The target is an N-acetyltransferase domain-containing protein.

Target sequence: MSLTFTLDPAVTPALRDGILGLWADVSNAGGSVGFVPPVTAEDIRPELVKHLVGMAEGRTRLLVGHDASGAVAATAFFSFNTHRLMKHWAWLYTVMVHPRHQGRGYGRDLLAAAEEAARRFDGIEAIRLTCRGGNGLERFYGSSGYKEVGRVPGAIRVAPGDDRDDVFMLLPLG

Starting minibinder sequence: QNEEEKELKFFLEVIGIVADYLIEAKRRGNEKAVEKLKKALKSIVKQLAKKSGFKDIYEKLLEAVEEFLEKLDKQ

Predicted starting complex, target first:
């Protein structure tokens, strides 16, 4: 059983609600996707809007994985740089797989789909991302060919007294 | 195909999405979401105005958005 990946699907109410639900569930399960629990879909809506604006401007691309039931089970967003000296690489962010799908290889499938999509973007020679240190994410990305290229110690405060490193990962595309 | 027309259509779609989210956030009393969504809506309109050739649309859209926000606050 595998996910079906679509690049830049139509932004229907069902898709938006699916992304928000996924994002809330991932966040509340402790995922490193821009929120610290507890969070609701309503709390996340303003952040989704920022991505939608980026898509409207041509700065953002959206990859969505649907499960066999048609539910949104995975996302990844690409952000292209506007600085003329940095147009040769893109950020990957809001990389999510629904917690109920853990242990099924879907995270690896998502990253493979993201790499395939990125190889088709004009002028893009690498993907970069950041992740929180200490949650196994370095190994997860590493198994898909990403390499740690740096980190900022204690840059992410997830709670008082709980600071996590901001880890920078790079995937060269060729 | 006219890439400016496609971009305008998607911007207008996003504006509609934000307006719907604002109505819902207001109904639920989520003041933090209301303020963030208001800022997003105003920012979208401003970004659209930076796209050349949209001056007439921008001014009418800004007026409509401000009227919408005023009515929303009276709720």
């Amino acid at each position: 059983m595998s996910l079906t990946f679509t690049l830049d699907p139509a932004v229907t109410p069902a898709l938006r609600d699916g992304i928000l639900g996924l994002w809330a569930d991932v966040s509340n399960a402790g995922g490193s996707v821009g929120f610290v629990p507890p969070v609701t879909a309503e709390d996340i809506r303003p952040e989704l809007v920022k991505h939608l604006v980026g898509m409207a401007e041509g700065r953002t691309r959206l990859l969505v994985g649907h499960d066999a039931s048609g539910a949104v089970a995975a996302t990844a967003f690409f952000s292209f740089n506007t600085h003329r000296l940095m147009k040769h690489w893109a950020w990957l962010y809001t990389v999510m797989v629904h917690p109920r799908h853990q242990g099924r290889g879907y995270g690896r499938d998502l990253l493979a789909a993201a790499e395939e999509a990125a190889r088709r973007f004009d002028g893009i020679e690498a993907i970069r991302l950041t992740c929180r240190g200490g949650n196994g994410l370095e190994r997860f990305y590493g198994s898909s060919g990403y390499k740690e290229v740096g980190r900022v110690p204690g840059a992410i405060r997830v709670a008082p007294g709980d600071d996590r490193d901001d880890v920078f990962m790079l995937l060269p595309l060729g | 195909q006219n890439e400016e027309e496609k971009e305008l259509k998607f911007f207008l779609e996003v504006i509609g999405i934000v307006a719907d989210y604002l109505i819902e956030a207001k109904r639920r009393g989520n003041e933090k979401a209301v303020e963030k969504l208001k800022k997003a809506l105003k920012s979208i309109v401003k970004q659209l105005a930076k796209k050349s050739g949209f001056k007439d649309i921008y001014e009418k859209l800004l007026e409509a958005v401000e009227e919408f926000l005023e009515k929303l606050d009276k709720q």

Every structure and outcome below is a computed prediction, and none has been checked by experiment.

## Mutant 1: positions 10 and 21

The binder's first helix takes two mutations, phenylalanine 10 to methionine and tyrosine 21 to threonine. Phe10 packs against the target's Val11, Met55 and Ala56, while Tyr21 hydrogen-bonds to the target's Arg16 and rests on Arg45 and Val49. Once these are made, the binder is predicted to grip the target more loosely than the incumbent, here the starting design.

Met10 reaches only Met55, and Thr21 keeps Arg45 and Val49 but loses Arg16. The binder shifts, gaining some contacts elsewhere but leaving the target's Pro46. Giving up aromatic surface is a likely cost, though neither mutation can be singled out.

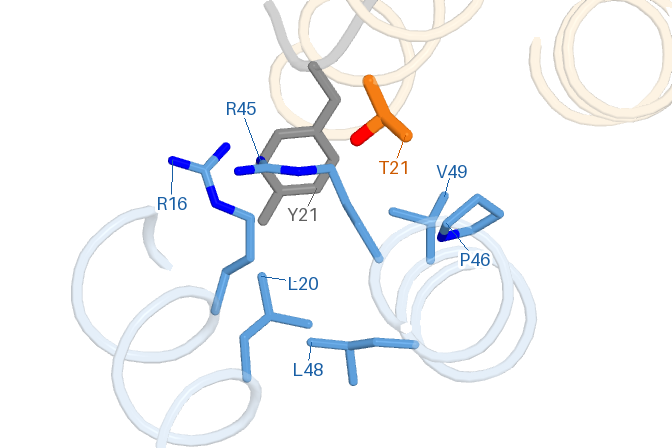
Tyrosine 21 to threonine near Arg16, Arg45 and Val49, with the old side chain gray, the new one orange and the target's residues blue. The close-ups each come from a single predicted structure, whose polar contacts are dashed; some don't hold up in repeat predictions, and the text doesn't count them.

## Mutant 2: position 21

Tyrosine 21 to phenylalanine removes the hydroxyl from the binder residue that hydrogen-bonds to the target's Arg16. Predicted binding goes down against the incumbent.

The ring still packs on the target's Arg45 and Val49, now also on Arg16 and Leu20, and the binder's Asp20 gains a salt bridge to Arg16. The missing hydrogen bond may contribute to the decline, but one comparison cannot show that it is essential.

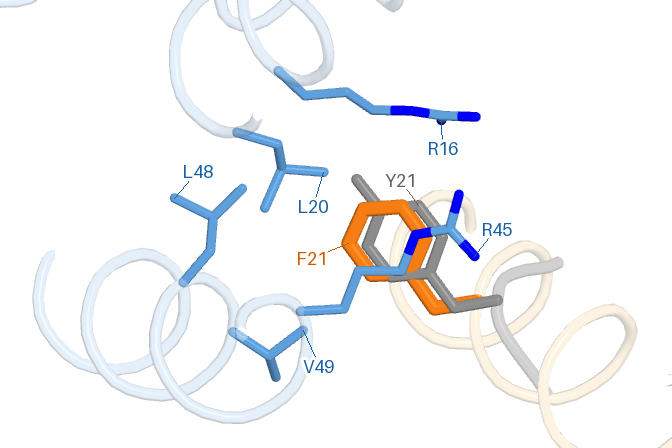
Tyrosine 21 to phenylalanine, with the target's Arg16, Leu20, Arg45 and Val49.

## Mutant 3: position 28

Late in the first helix, the binder's Arg28 lies against the target's Glu42. Introduce arginine 28 to tyrosine and what you get is a predicted decline in binding.

Tyr28 finds no lasting contact with the target. A bulky, rigid ring is probably poorly placed to meet this carboxylate, so the starting design stays the incumbent.

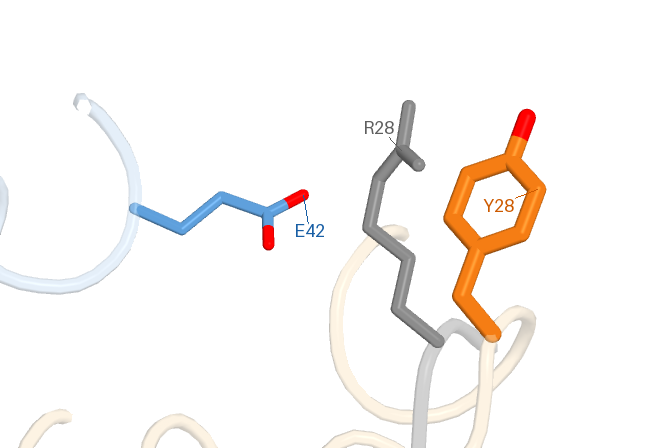
Arginine 28 to tyrosine, with the target's Glu42.

## Mutant 4: position 7

Glutamate 7 to arginine reverses a charge early in the binder's first helix, where Glu7 only grazes the target's Ala56 and Glu57. With this mutation, the binder is expected to hold the target more tightly than the incumbent does.

Arg7 hydrogen-bonds to the backbone of Glu57. It also replaces a negative charge near an acidic target residue with a positive one, which plausibly helps. This mutant becomes the incumbent.

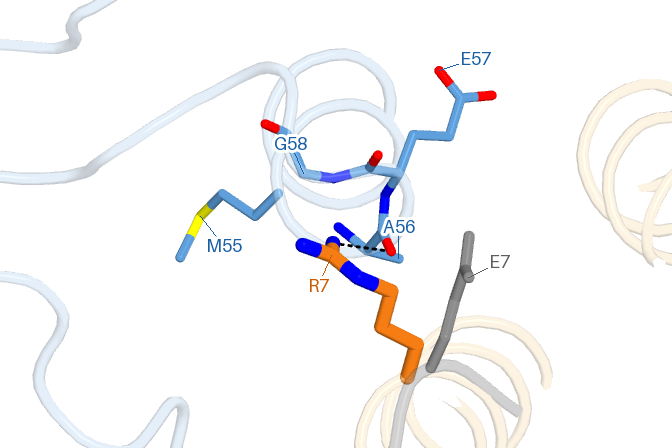
Glutamate 7 to arginine, with the target's Ala56, Glu57 and Gly58.

## Mutant 5: position 17

Isoleucine 17 to glutamate alters a first-helix residue that packs on the target's Arg16 and Leu52. Modelled binding is far down on the incumbent.

Glu17 keeps those neighbors and even forms a salt bridge with Arg16. But the binder shifts toward the target's Val11, and binder residues 7, 10 and 11 lose contacts with Ala56 or Glu57. Pressing a charge against a leucine probably costs more than the salt bridge repays.

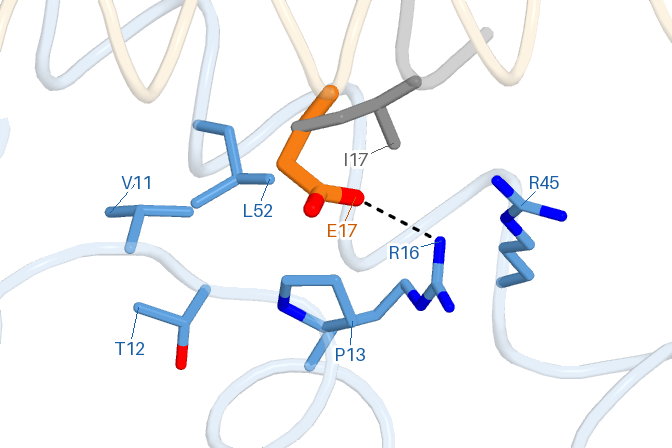
Isoleucine 17 to glutamate, with the target's Val11, Arg16 and Leu52.

## Mutant 6: position 21

The binder's Tyr21 spans the target's Arg16, Arg45 and Val49. Introduce tyrosine 21 to isoleucine and the prediction is a steep decline in binding.

The binder no longer has a reliable placement on the target, so no new contacts can be read. Isoleucine, like threonine, is short and branched near the backbone, and probably cannot cover the surface that a ring does.

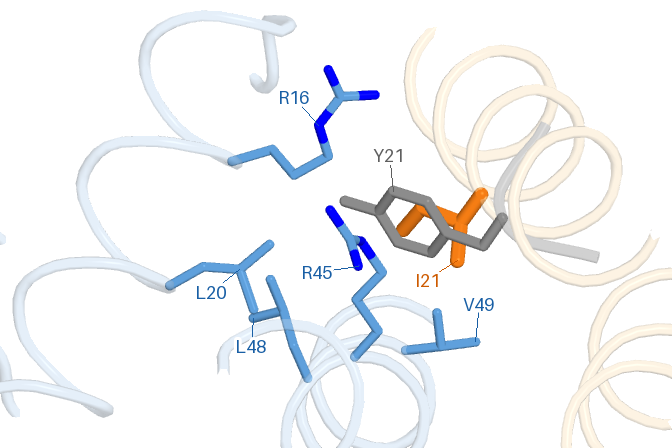
Tyrosine 21 to isoleucine, with the target's Arg16, Arg45 and Val49.

## Mutant 7: positions 11 and 24

This mutant pairs phenylalanine 11 to tyrosine with glutamate 24 to arginine, both in the first helix. Phe11 packs on the target's Ala56 and Glu57, and Glu24 forms a salt bridge with the target's Arg45. Once both are made, the binder is predicted to grip much more loosely than the incumbent.

Tyr11 packs on Ala56 and hydrogen-bonds to its backbone, while the binder's Arg7 loses its bond to Glu57. Arg24 puts a positive charge beside Arg45. Turning attraction into repulsion is the likelier cause, although the pairing prevents a firm assignment.

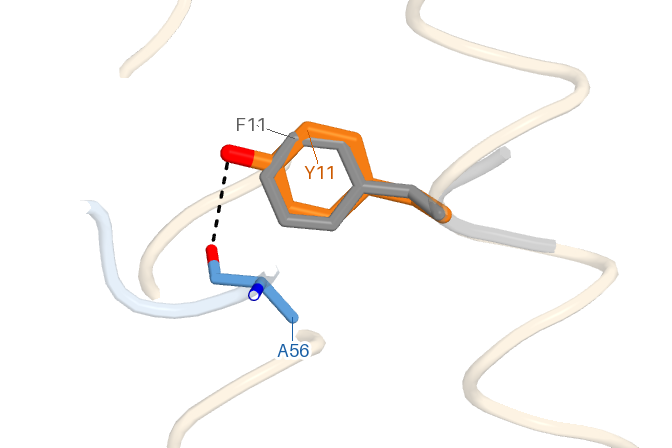
Phenylalanine 11 to tyrosine beside the target's Ala56, with the old binder overlaid on the new pose.

## Mutant 8: position 28

Arginine 28 to asparagine shortens a binder side chain that, in the incumbent, forms a salt bridge with the target's Glu42. Computed binding goes up against the incumbent.

Asn28 packs on Glu42 and hydrogen-bonds to it, and Asn30, in the binder's adjoining loop, gains hydrogen bonds to the target's Glu42 and Asp43. Arg7 loses its backbone bond to Glu57. A compact polar residue may let the loop settle against this acidic patch better than arginine or tyrosine does. This mutant is the new incumbent.

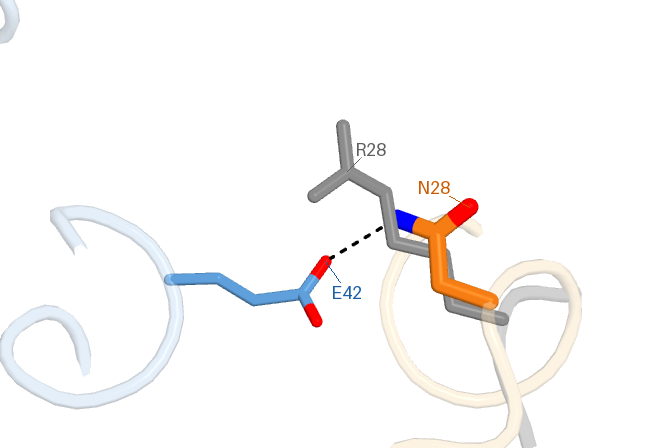
Arginine 28 to asparagine, with the target's Glu42.

## Mutant 9: positions 25 and 33

Ala25, in the binder's first helix, just brushes the target's Glu42, and Ala33, in the second, brushes Glu42 and Pro46. Introduce alanine 25 to tyrosine with alanine 33 to tryptophan and you get a large predicted decline in binding.

Tyr25 packs on the target's Glu42, Arg45 and Pro46 and bonds to the Glu42 backbone, while Trp33 lies on Pro46. However, the binder's Asn28 loses Glu42 and its Asn30 loses Asp43. One or both rings probably crowd out these polar contacts.

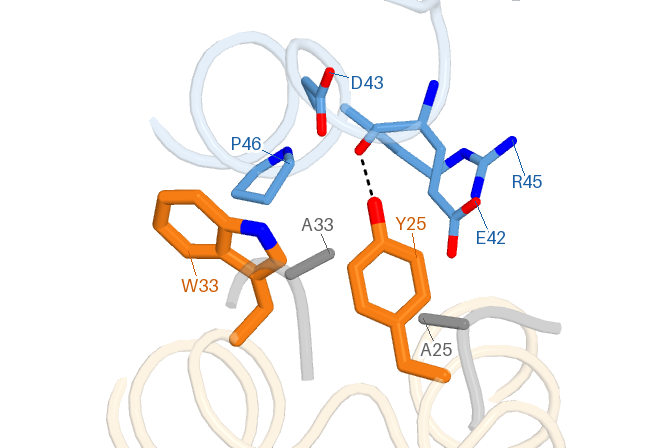
Alanine 25 to tyrosine and alanine 33 to tryptophan, with the target's Glu42, Asp43, Arg45 and Pro46.

## Mutant 10: position 10

Phenylalanine 10 to isoleucine shrinks the binder residue that covers the target's Val11, Met55 and Ala56. The binder is then expected to grip about as tightly as the incumbent does.

Ile10 touches only Ala56, but the binder's Arg7 gains hydrogen bonds to the backbone of Ala56 and Glu57, perhaps offsetting the lost packing. Phe10 stays.

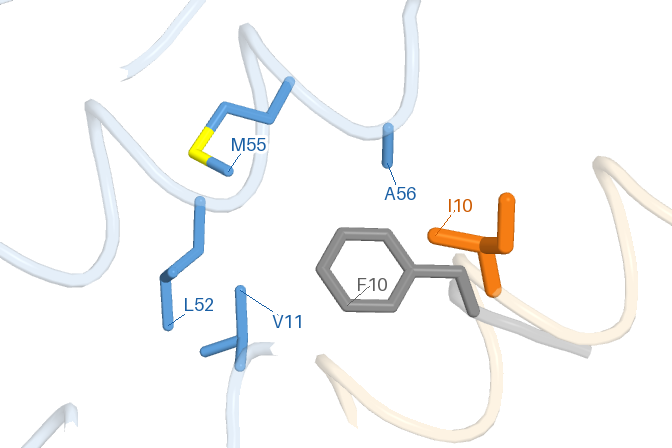
Phenylalanine 10 to isoleucine, with the target's Val11, Met55 and Ala56.

## Mutant 11: positions 11 and 40

Phenylalanine 11 to tyrosine now comes with alanine 40 to glutamine. The binder's Phe11 rests on the target's Ala56 and Glu57, and Ala40, in the second helix, hardly reaches the target's Val49. Predicted binding is up against the incumbent.

Tyr11 keeps the packing and adds a hydrogen bond to Glu57. Gln40 extends over the target's Pro46 and Val49 and bonds to the Pro46 backbone. Either could supply the gain, and both enter the new incumbent. That Tyr11 is accommodated here strengthens the case against Arg24 in mutant 7.

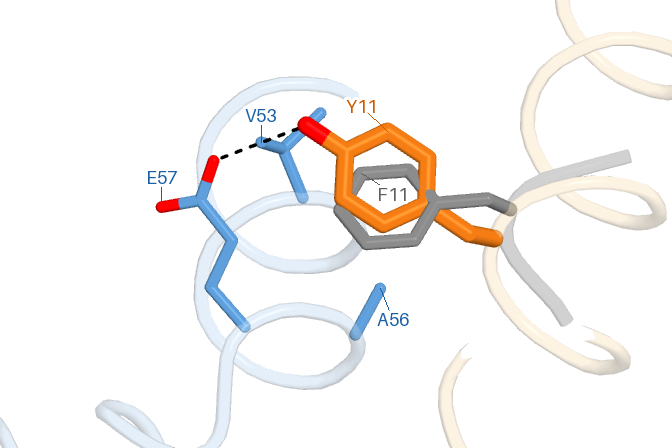
Phenylalanine 11 to tyrosine, with the target's Val53, Ala56 and Glu57.

## Mutant 12: position 47

Gln47, in the binder's second helix, makes only glancing contact with the target's Glu57. Introduce glutamine 47 to serine and the model gives essentially no shift in binding.

Ser47 touches Glu57 just as lightly, suggesting that this position contributes little. The incumbent stands.

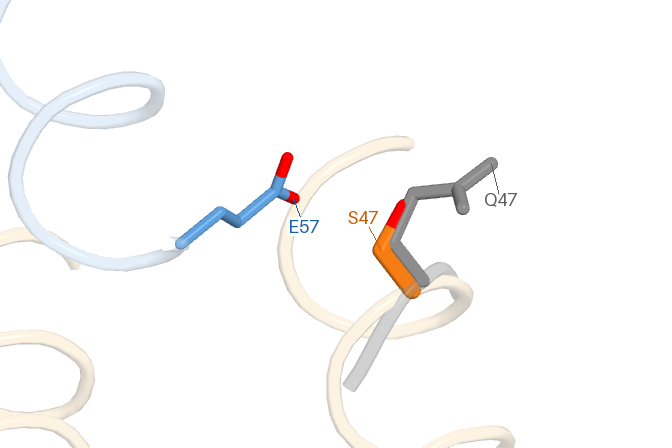
Glutamine 47 to serine, with the target's Glu57.

## Mutant 13: position 20

Aspartate 20 to glutamate lengthens a first-helix side chain that has no consistent target contact. Once it is made, the predicted grip is about as tight as the incumbent's.

Glu20 reaches the target's Arg16 and forms a salt bridge. Exposed ion pairs compete with water, which may explain why this one adds so little. Asp20 is kept.

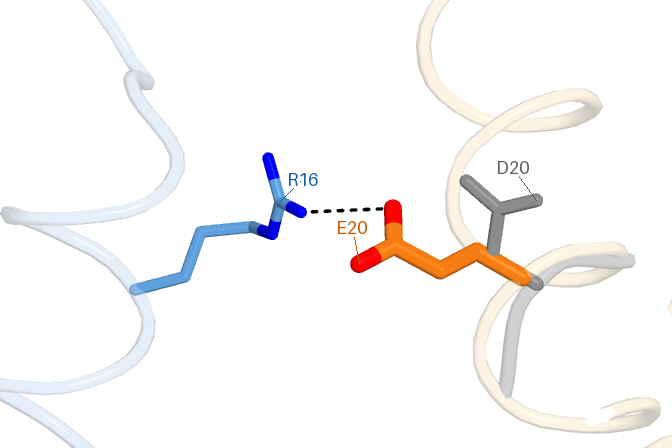
Aspartate 20 to glutamate, with the target's Arg16.

## Mutant 14: position 18

Valine 18 to alanine trims a first-helix residue that packs on the target's Val49. Computed binding is flat against the incumbent.

Ala18 still meets Val49, so a methyl group appears to be enough here. With nothing gained, Val18 remains.

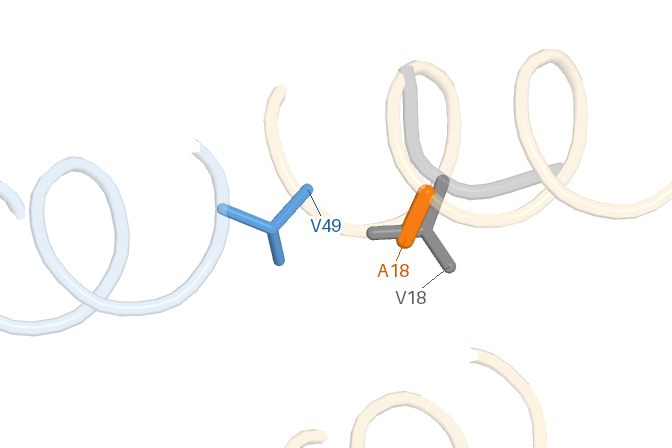
Valine 18 to alanine, with the target's Val49.

## Mutant 15: positions 21 and 44

The binder's Tyr21 bonds to the target's Arg16 and packs on Arg45 and Val49, while Ile44, in the second helix, packs on the target's Val53. Introduce tyrosine 21 to phenylalanine with isoleucine 44 to alanine and you get no real shift in predicted binding.

Phe21 retains the packing without the hydrogen bond, and Ala44 loses Val53. The contacts do not explain why this is tolerated when mutant 2 declines, though the background and the second mutation both differ. The incumbent is unchanged.

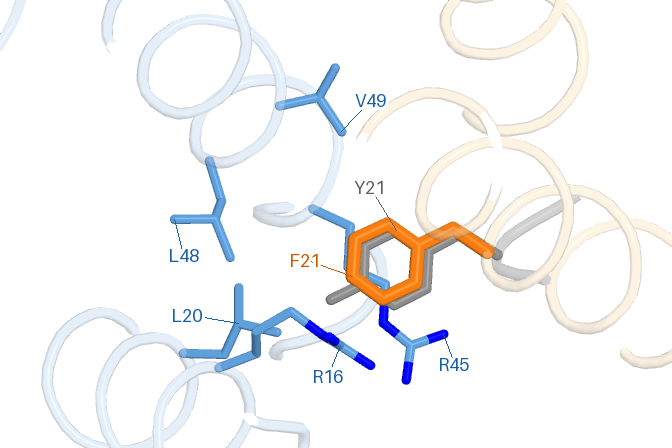
Tyrosine 21 to phenylalanine, with the target's Arg16, Arg45 and Val49.

## Mutant 16: position 13

Glutamate 13 to leucine replaces a first-helix residue that makes no stable contact with the target. The binder is expected to hold on about as tightly as the incumbent.

Leu13 only skims the target's Val11, probably burying too little surface to matter. The mutation is not carried forward.

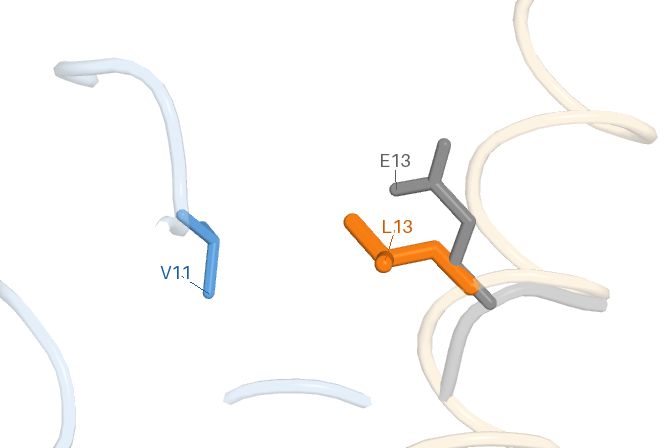
Glutamate 13 to leucine, with the target's Val11.

## Mutant 17: positions 21 and 40

Here tyrosine 21 to phenylalanine accompanies glutamine 40 to glutamate. The binder's Tyr21 bonds to the target's Arg16 and lies on Arg45 and Val49, while Gln40 bonds to the Pro46 backbone and packs on Pro46 and Val49. Modelled binding is down against the incumbent.

Phe21 keeps its packing but not the bond. Glu40 sits on the target's Val49 and Lys50, leaving Pro46, and the binder's Phe10 loses the target's Leu52. Glutamate cannot donate a hydrogen bond to a backbone carbonyl as glutamine can, which may matter, but either mutation could be responsible.

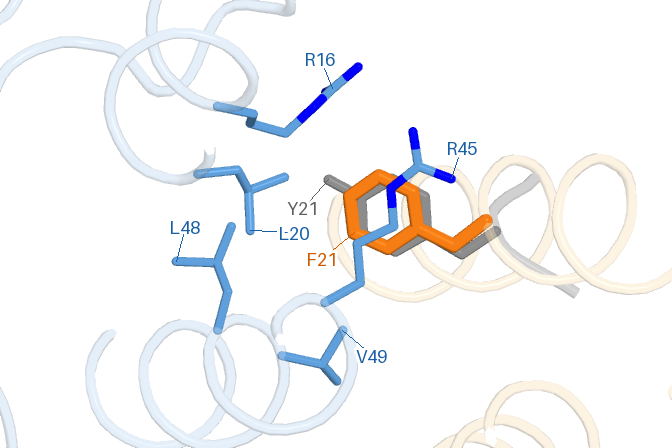
Tyrosine 21 to phenylalanine, with the target's Arg16, Leu20, Arg45 and Val49.

## Mutant 18: position 21

Tyr21 enters with the same contacts to the target's Arg16, Arg45 and Val49. Introduce tyrosine 21 to tryptophan and what you get is no appreciable shift in predicted binding.

Trp21 packs on all of these and on the target's Leu20, without the hydrogen bond, while the binder's Ile17 loses Leu52. A broader ring may make up for those losses. Across the variants, a large aromatic surface seems more important here than the hydroxyl.

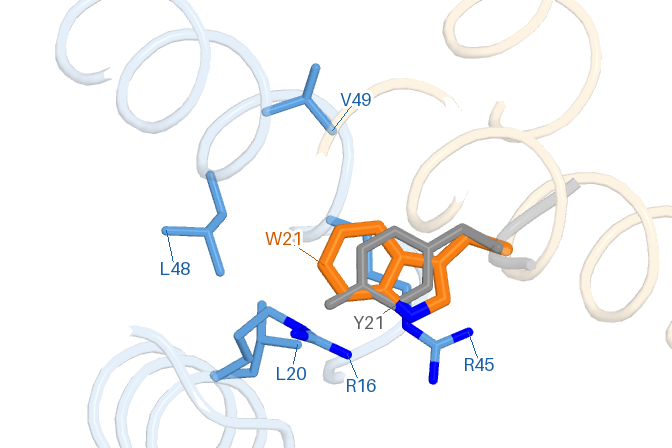
Tyrosine 21 to tryptophan, with the target's Arg16, Leu20, Arg45 and Val49.

## The resulting design

The best design overall is mutant 11, which carries glutamate 7 to arginine, phenylalanine 11 to tyrosine, arginine 28 to asparagine and alanine 40 to glutamine. It is predicted to bind far better than the starting design, with a confidently modelled interface.

Final sequence: QNEEEKRLKFYLEVIGIVADYLIEAKRNGNEKAVEKLKKQLKSIVKQLAKKSGFKDIYEKLLEAVEEFLEKLDKQ

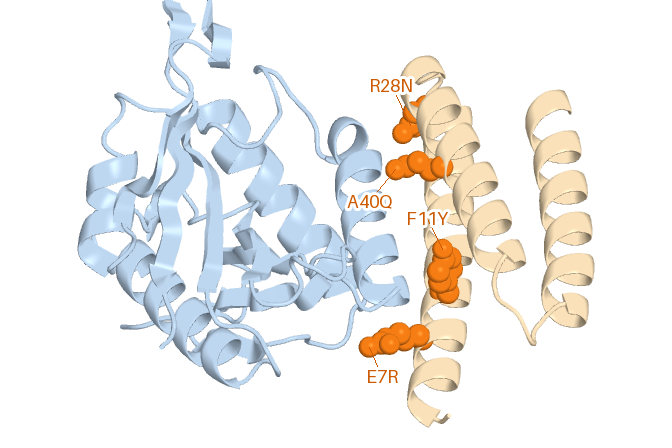
The whole final complex, with the target pale blue, the binder pale orange and the side chains that differ from the start as orange spheres.

## What this target wants

The predictions favor a nonpolar strip along the binder's first helix, with Phe10, Val14, Ile17 and Val18 covering the target's surface around Val49, Leu52, Met55 and Ala56. Position 21 needs a large aromatic residue against the target's Arg16, Arg45 and Val49. Tyrosine and tryptophan fare alike, while phenylalanine is less dependable. From the second helix, Lys36, Leu37 and Gln40 cover the target's Pro46.

Around this core, they favor matched polar groups: arginine at binder position 7 near the target's Ala56 to Gly58, glutamate at 24 opposite Arg45, and asparagines at 28 and 30 against Glu42. Tyr11 and Gln40 are favored as a pair, each adding hydrogen bonding to its packing. Binder positions 10, 13, 18, 20 and 47 tolerate the single substitutions tried.

The predictions argue against a negative charge at binder position 17, a short branched residue at 21, tyrosine at 28, large rings at 25 and 33 together, and probably a positive charge at 24. A new salt bridge or extra packing appears to be worth little if it displaces contacts the binder already makes.